# Mutating a minibinder against an alcaligin biosynthesis protein

Our target was an alcaligin biosynthesis protein from Pseudomonadota: MNPVEFEHHYPDVGTMRLRGLDLPGDANLLHDWVNRDHARFWGMQGTSLEDVLDNYRKLQESGHAQAYLGWLGDQPAFLLEVYDPGHDIVGQHYPVEPGDVGMHFLTAPPTRHTPGFTRAVISTILAFLFRHPATQRVVVEPDVRNARIHPLNRWAGFVYEREIPLPHKQAHLAFCQRRHFLATQDKGTP

We began with this 64-residue minibinder: MLTDEEIKRIISELFDLFIEAKEAGDEELAKERYKLLIRVVVFLWKNYPEADYGSIKLRYPHVR

The site had two parts. The binder's two helices covered target I89, Q92, H93 and the stretch from P165 to Q170, while its tail reached toward target W42, M44, N55 and E81. Every structure and change in binding here was computed, and none was measured. A script chose the mutations, and each variant was compared with the parent sequence, the best design up to that point.

## V41T and S55G

Binder V41 rested on target P167, and binder S55 hydrogen-bonded to the backbone of target G43. Applied together, the mutations were predicted to be highly detrimental to binding. No reliable pose emerged. Glycine may have loosened the tail, or threonine may have been too polar for the proline ring.

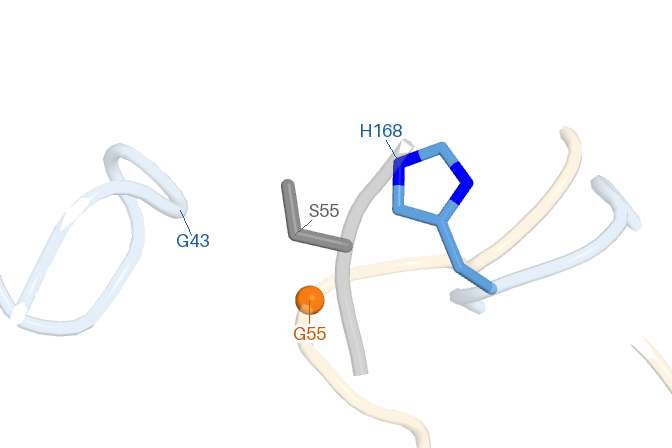
S55G on the parent's pose near target G43 and H168, with old side chains gray, new ones orange and target residues blue. Throughout, dashed lines are the polar contacts of just the one model drawn; the description keeps to bonds found in a majority of the models.

## I11L and L58I

Binder I11 touched target P167, and binder L58 touched target T47. Swapping these isomers seemed to diminish predicted affinity. The new leucine only grazed the proline, the isoleucine found no stable partner, and binder R64 lost its hydrogen bond to target N55. With hydrophobicity preserved, shape probably mattered.

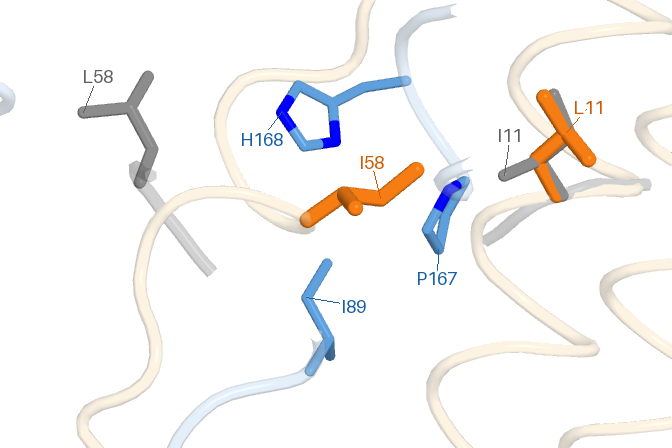
L58I and I11L with target I89, P167 and H168.

## Y34Q, W45D and S55F

Binder Y34 lay against target I89, Q92 and H93, hydrogen-bonding to the histidine. Binder W45 covered target K169 and Q170, and binder S55 held target G43. Our model suggested that these mutations severely hindered recognition. It could not place the binder with confidence, perhaps because two broad aromatic surfaces were gone.

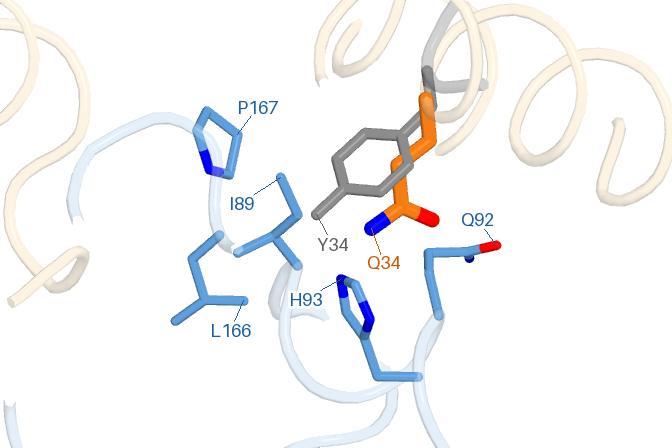
Y34Q with target I89, Q92 and H93.

## W45K and P49F

Binder W45 leaned on target K169 and Q170, whereas binder P49 merely brushed target R145. Under these mutations, predicted affinity went down sharply. No dependable pose remained. Lysine may have fitted poorly among positive neighbors, or losing proline may have relaxed the loop.

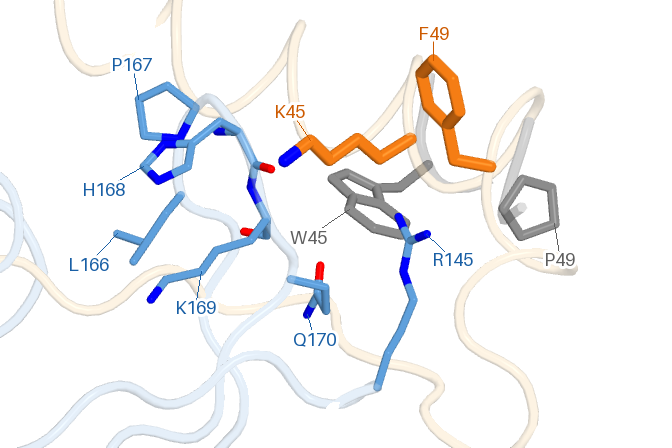
W45K and P49F on the parent's pose, with target R145, K169 and Q170.

## V41I and R64S

Binder V41 sat on target P167. Binder R64 formed a salt bridge with target E81, hydrogen-bonded to target N55 and D88, and touched target L59, Y83 and H104. This pair was predicted to be very damaging to binding. There was no convincing pose, plausibly because serine lacked arginine's reach and charge.

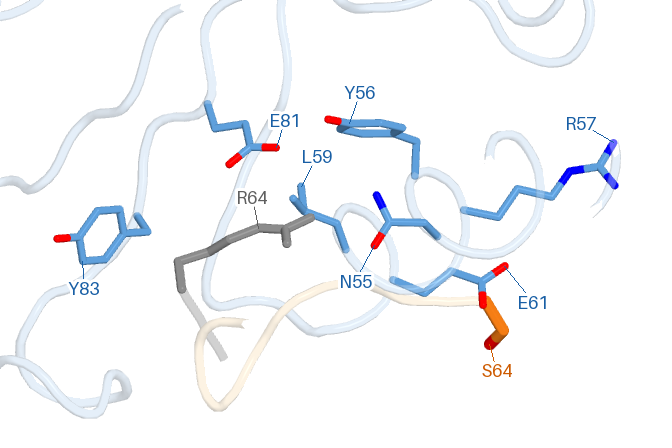
R64S on the parent's pose, with target N55, L59, E81 and Y83.

## S55T and I56Q

Binder S55 bonded to target G43, and binder I56 lay against target H168. These mutations seemed to reduce modelled affinity. Threonine kept the contact but lost the hydrogen bond, and glutamine left the histidine. The pose shifted, and new contacts from binder Y60 apparently failed to offset those lost at target M44, T47 and N55.

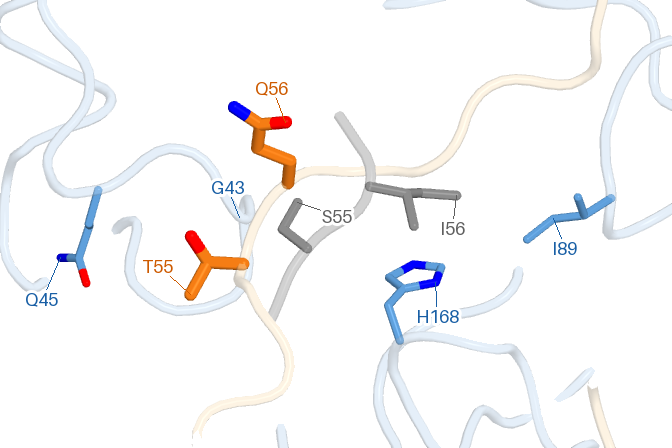
S55T and I56Q with target G43 and H168.

## Y53Q, I56Q and R64E

Binder Y53 and I56 both met target H168, while binder R64 paired with target E81. Our model suggested that the trio greatly hindered recognition. No trustworthy pose was found. Reversing the charge that faced the target's glutamate was a likely cause, though two packing side chains also changed.

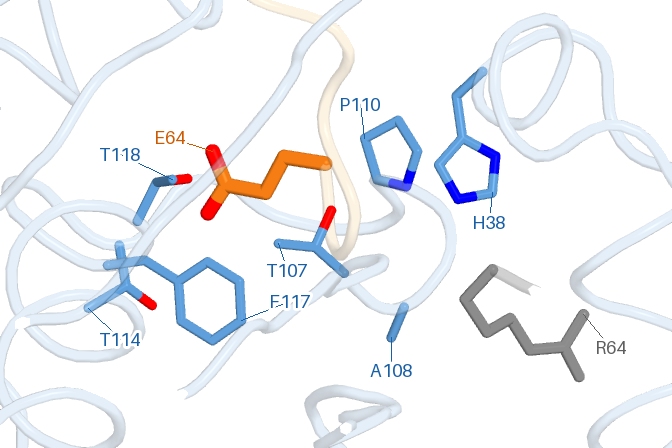
R64E, with the variant laid onto the parent's pose and target H38, T107 and F117 drawn.

## K31T, I38L and R64K

Binder K31 had no lasting contact, I38 touched target H93 and P165, and binder R64 held its network around target E81. Under these mutations, computed affinity went down. Threonine stayed free and leucine kept both partners, but the new lysine only skimmed target S62, H64 and H87. Positive charge alone apparently could not replace arginine's flat, hydrogen-bonding guanidinium group.

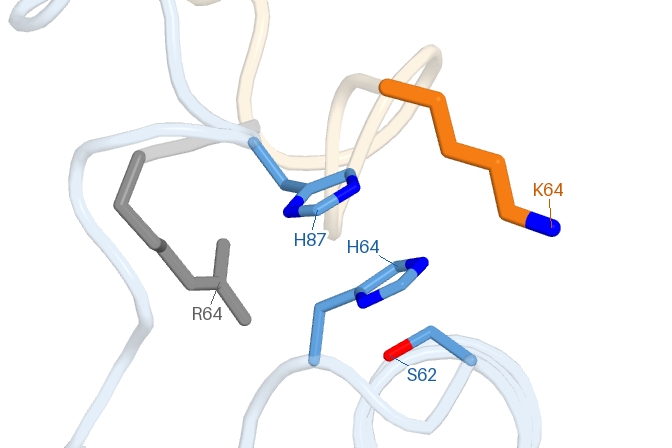
R64K with target S62, H64 and H87.

## V41L and W45N

One helical turn apart, binder V41 met target P167 and binder W45 met target K169 and Q170. Applied to this binder, the pair was predicted to be strongly detrimental to binding. The pose became uncertain. Leucine may have crowded the proline, or asparagine may have been too short.

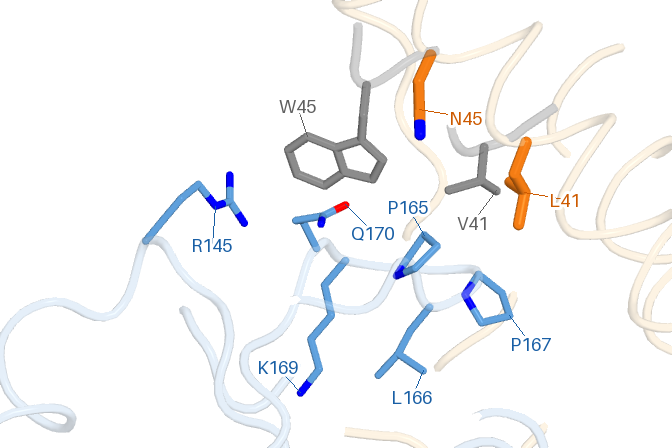
W45N and V41L with target P167, K169 and Q170.

## F18T and Y53T

Binder F18 rested on target Q92, and binder Y53 on target H168. The two threonines seemed to diminish predicted affinity. Binder T18 lost contact, while T53 hydrogen-bonded to the backbone of target H168. The tail also changed partners, releasing target G43. The new bond probably could not repay the lost packing.

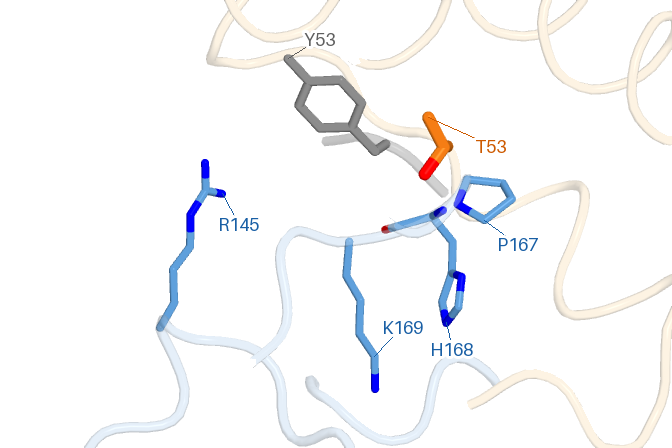
Y53T with target P167, H168 and K169.

## V41A, P61R and H62F

The parent sequence was still the starting design. Its V41 touched target P167, its P61 touched target N55 and K58, and its H62 grazed target S62 and H87. Our model suggested that these mutations enhanced recognition, and all three were carried forward.

Alanine kept the proline contact in a shifted pose, and binder Y60 gained target K58, but neither new tail residue found a steady partner. Other contacts disappeared, so the interface did not readily explain the gain.

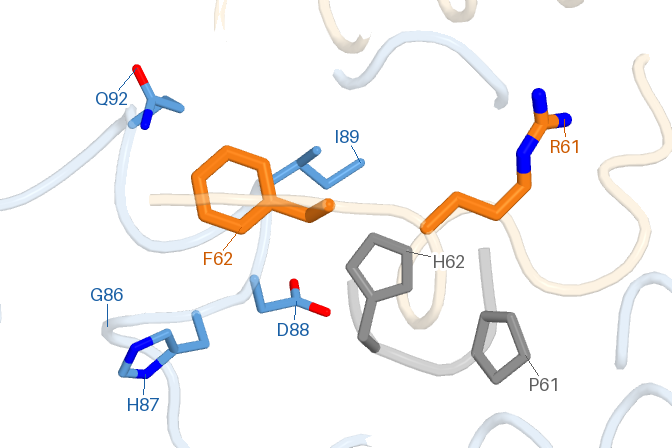
H62F and P61R with target H87, D88 and I89.

## G54S, K57T and R64S

In the new parent sequence, G54 brushed target H168, while binder K57 and R64 had no persistent contacts. Under these mutations, expected affinity fell steeply. No reliable pose remained. The parent's contacts did not explain this, although the tail's conformation may have changed.

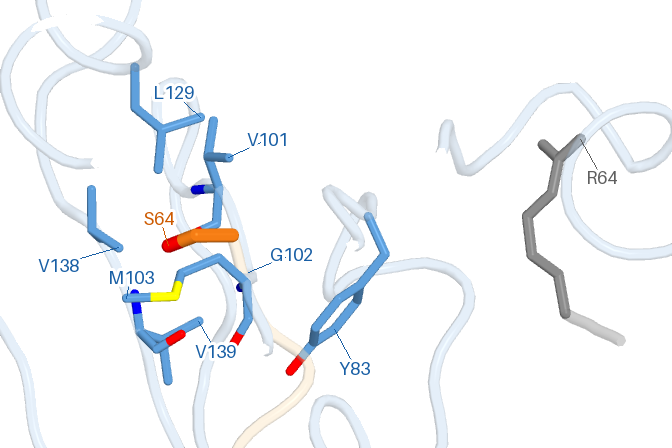
R64S, with the variant laid onto the parent's pose and target Y83, V101 and M103 drawn.

## W45R and V63S

Binder W45 now lay against target V144, R145 and Q170, and binder V63 had no regular partner. The pair was predicted to be beneficial for binding, and both joined the parent sequence.

In a shifted pose, the arginine hydrogen-bonded to the backbone of target L166 and P167 and lay along target K169. The serine only grazed target H64 and H87. Those backbone bonds could explain why arginine fared differently from lysine, though neither was tested alone.

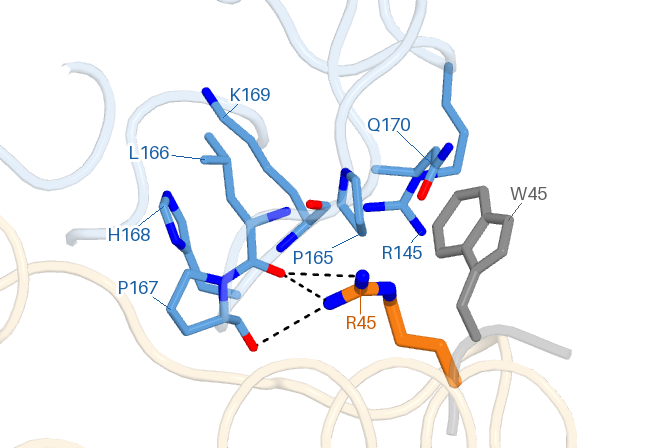
W45R with target L166, P167 and K169.

## L58V and Y60G

Binder L58 now touched target H168, and binder Y60 lightly met target N55 and L59. These mutations seemed to enhance predicted affinity, and both were kept.

Valine made no stable contact, and glycine only skimmed target D54, N55 and K58. But the pose moved, bringing binder F15 onto target P167 and binder R61 onto target K58 and L59, at the cost of some other contacts. A slimmer, more flexible tail may have settled more easily.

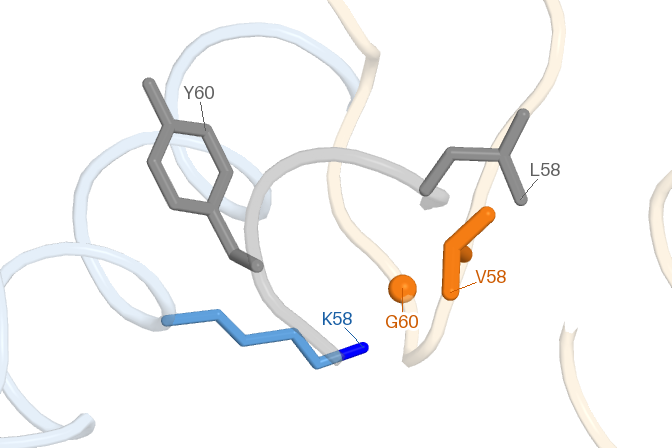
Y60G and L58V with target K58.

## F18S and Y34R

Binder F18 and Y34 together covered target I89, Q92 and H93. Our model suggested that these replacements badly hindered recognition. Serine scarcely reached target Q92, arginine kept only that partner, and binder R64 lost its packing against target E81. This patch probably favored aromatic rings and tyrosine's hydrogen bond.

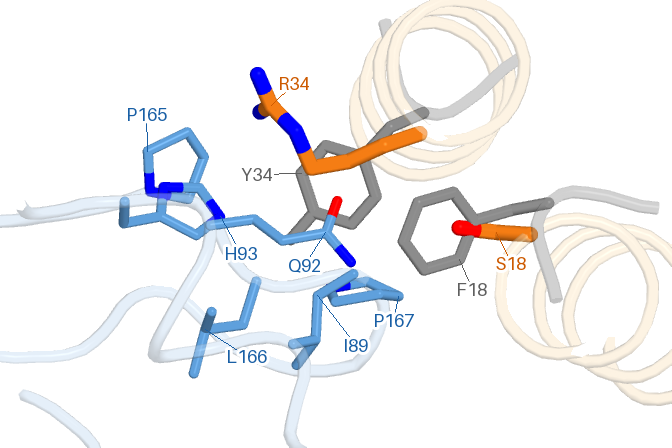
Y34R and F18S with target I89, Q92 and H93.

## R45I and R64K

Binder R45 held the backbone of target L166 and P167. Binder R64 paired with target E81 amid target W42, M44, Y56 and H104. Under these mutations, predicted affinity dropped sharply. The binder adopted a different pose, with isoleucine against target P24, N28 and L49, and lysine just brushing target G63 and H64. Both arginine anchors had presumably been lost at once.

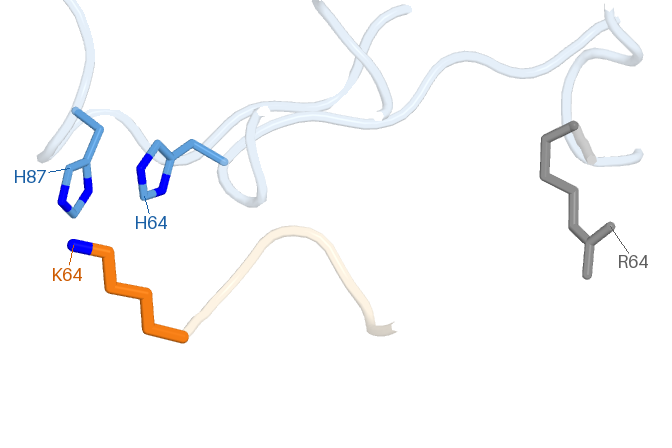
R64K with target H64 and H87.

## V41A, W45R, L58V, Y60G, P61R, H62F and V63S together

The best design overall carried these seven mutations and was predicted to bind far better than the start, with a confidently modelled interface: MLTDEEIKRIISELFDLFIEAKEAGDEELAKERYKLLIRVAVFLRKNYPEADYGSIKVRGRFSR

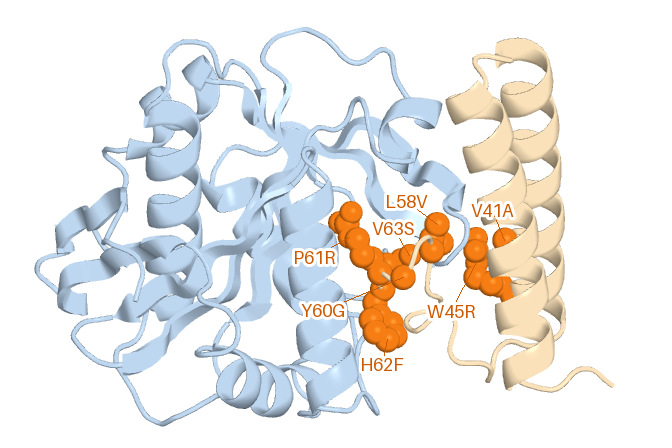
The whole final complex, with the target pale blue, the binder pale orange and mutated side chains as orange spheres.

So what did this target want? On the binder's helices, the predictions favored aromatic F18 and Y34 over the patch around target Q92 and H93, and nonpolar F15, L37, I38 and a small A41 around target P167. They favored arginine at binder position 45, reaching the target's backbone, and retained binder Y53 against target H168.

In the tail, they favored binder R64, with its salt bridge to target E81 and surrounding hydrogen bonds. Smaller residues at binder positions 58 and 60 accompanied a pose in which binder R61 met target K58 and L59, and binder F62 met target M44, T47, D51 and N55.

The predictions argued against replacing binder R64, even with lysine, removing the rings at 18, 34 or 53, enlarging residue 41, or changing S55. Because every variant combined mutations, each of these preferences remained an inference.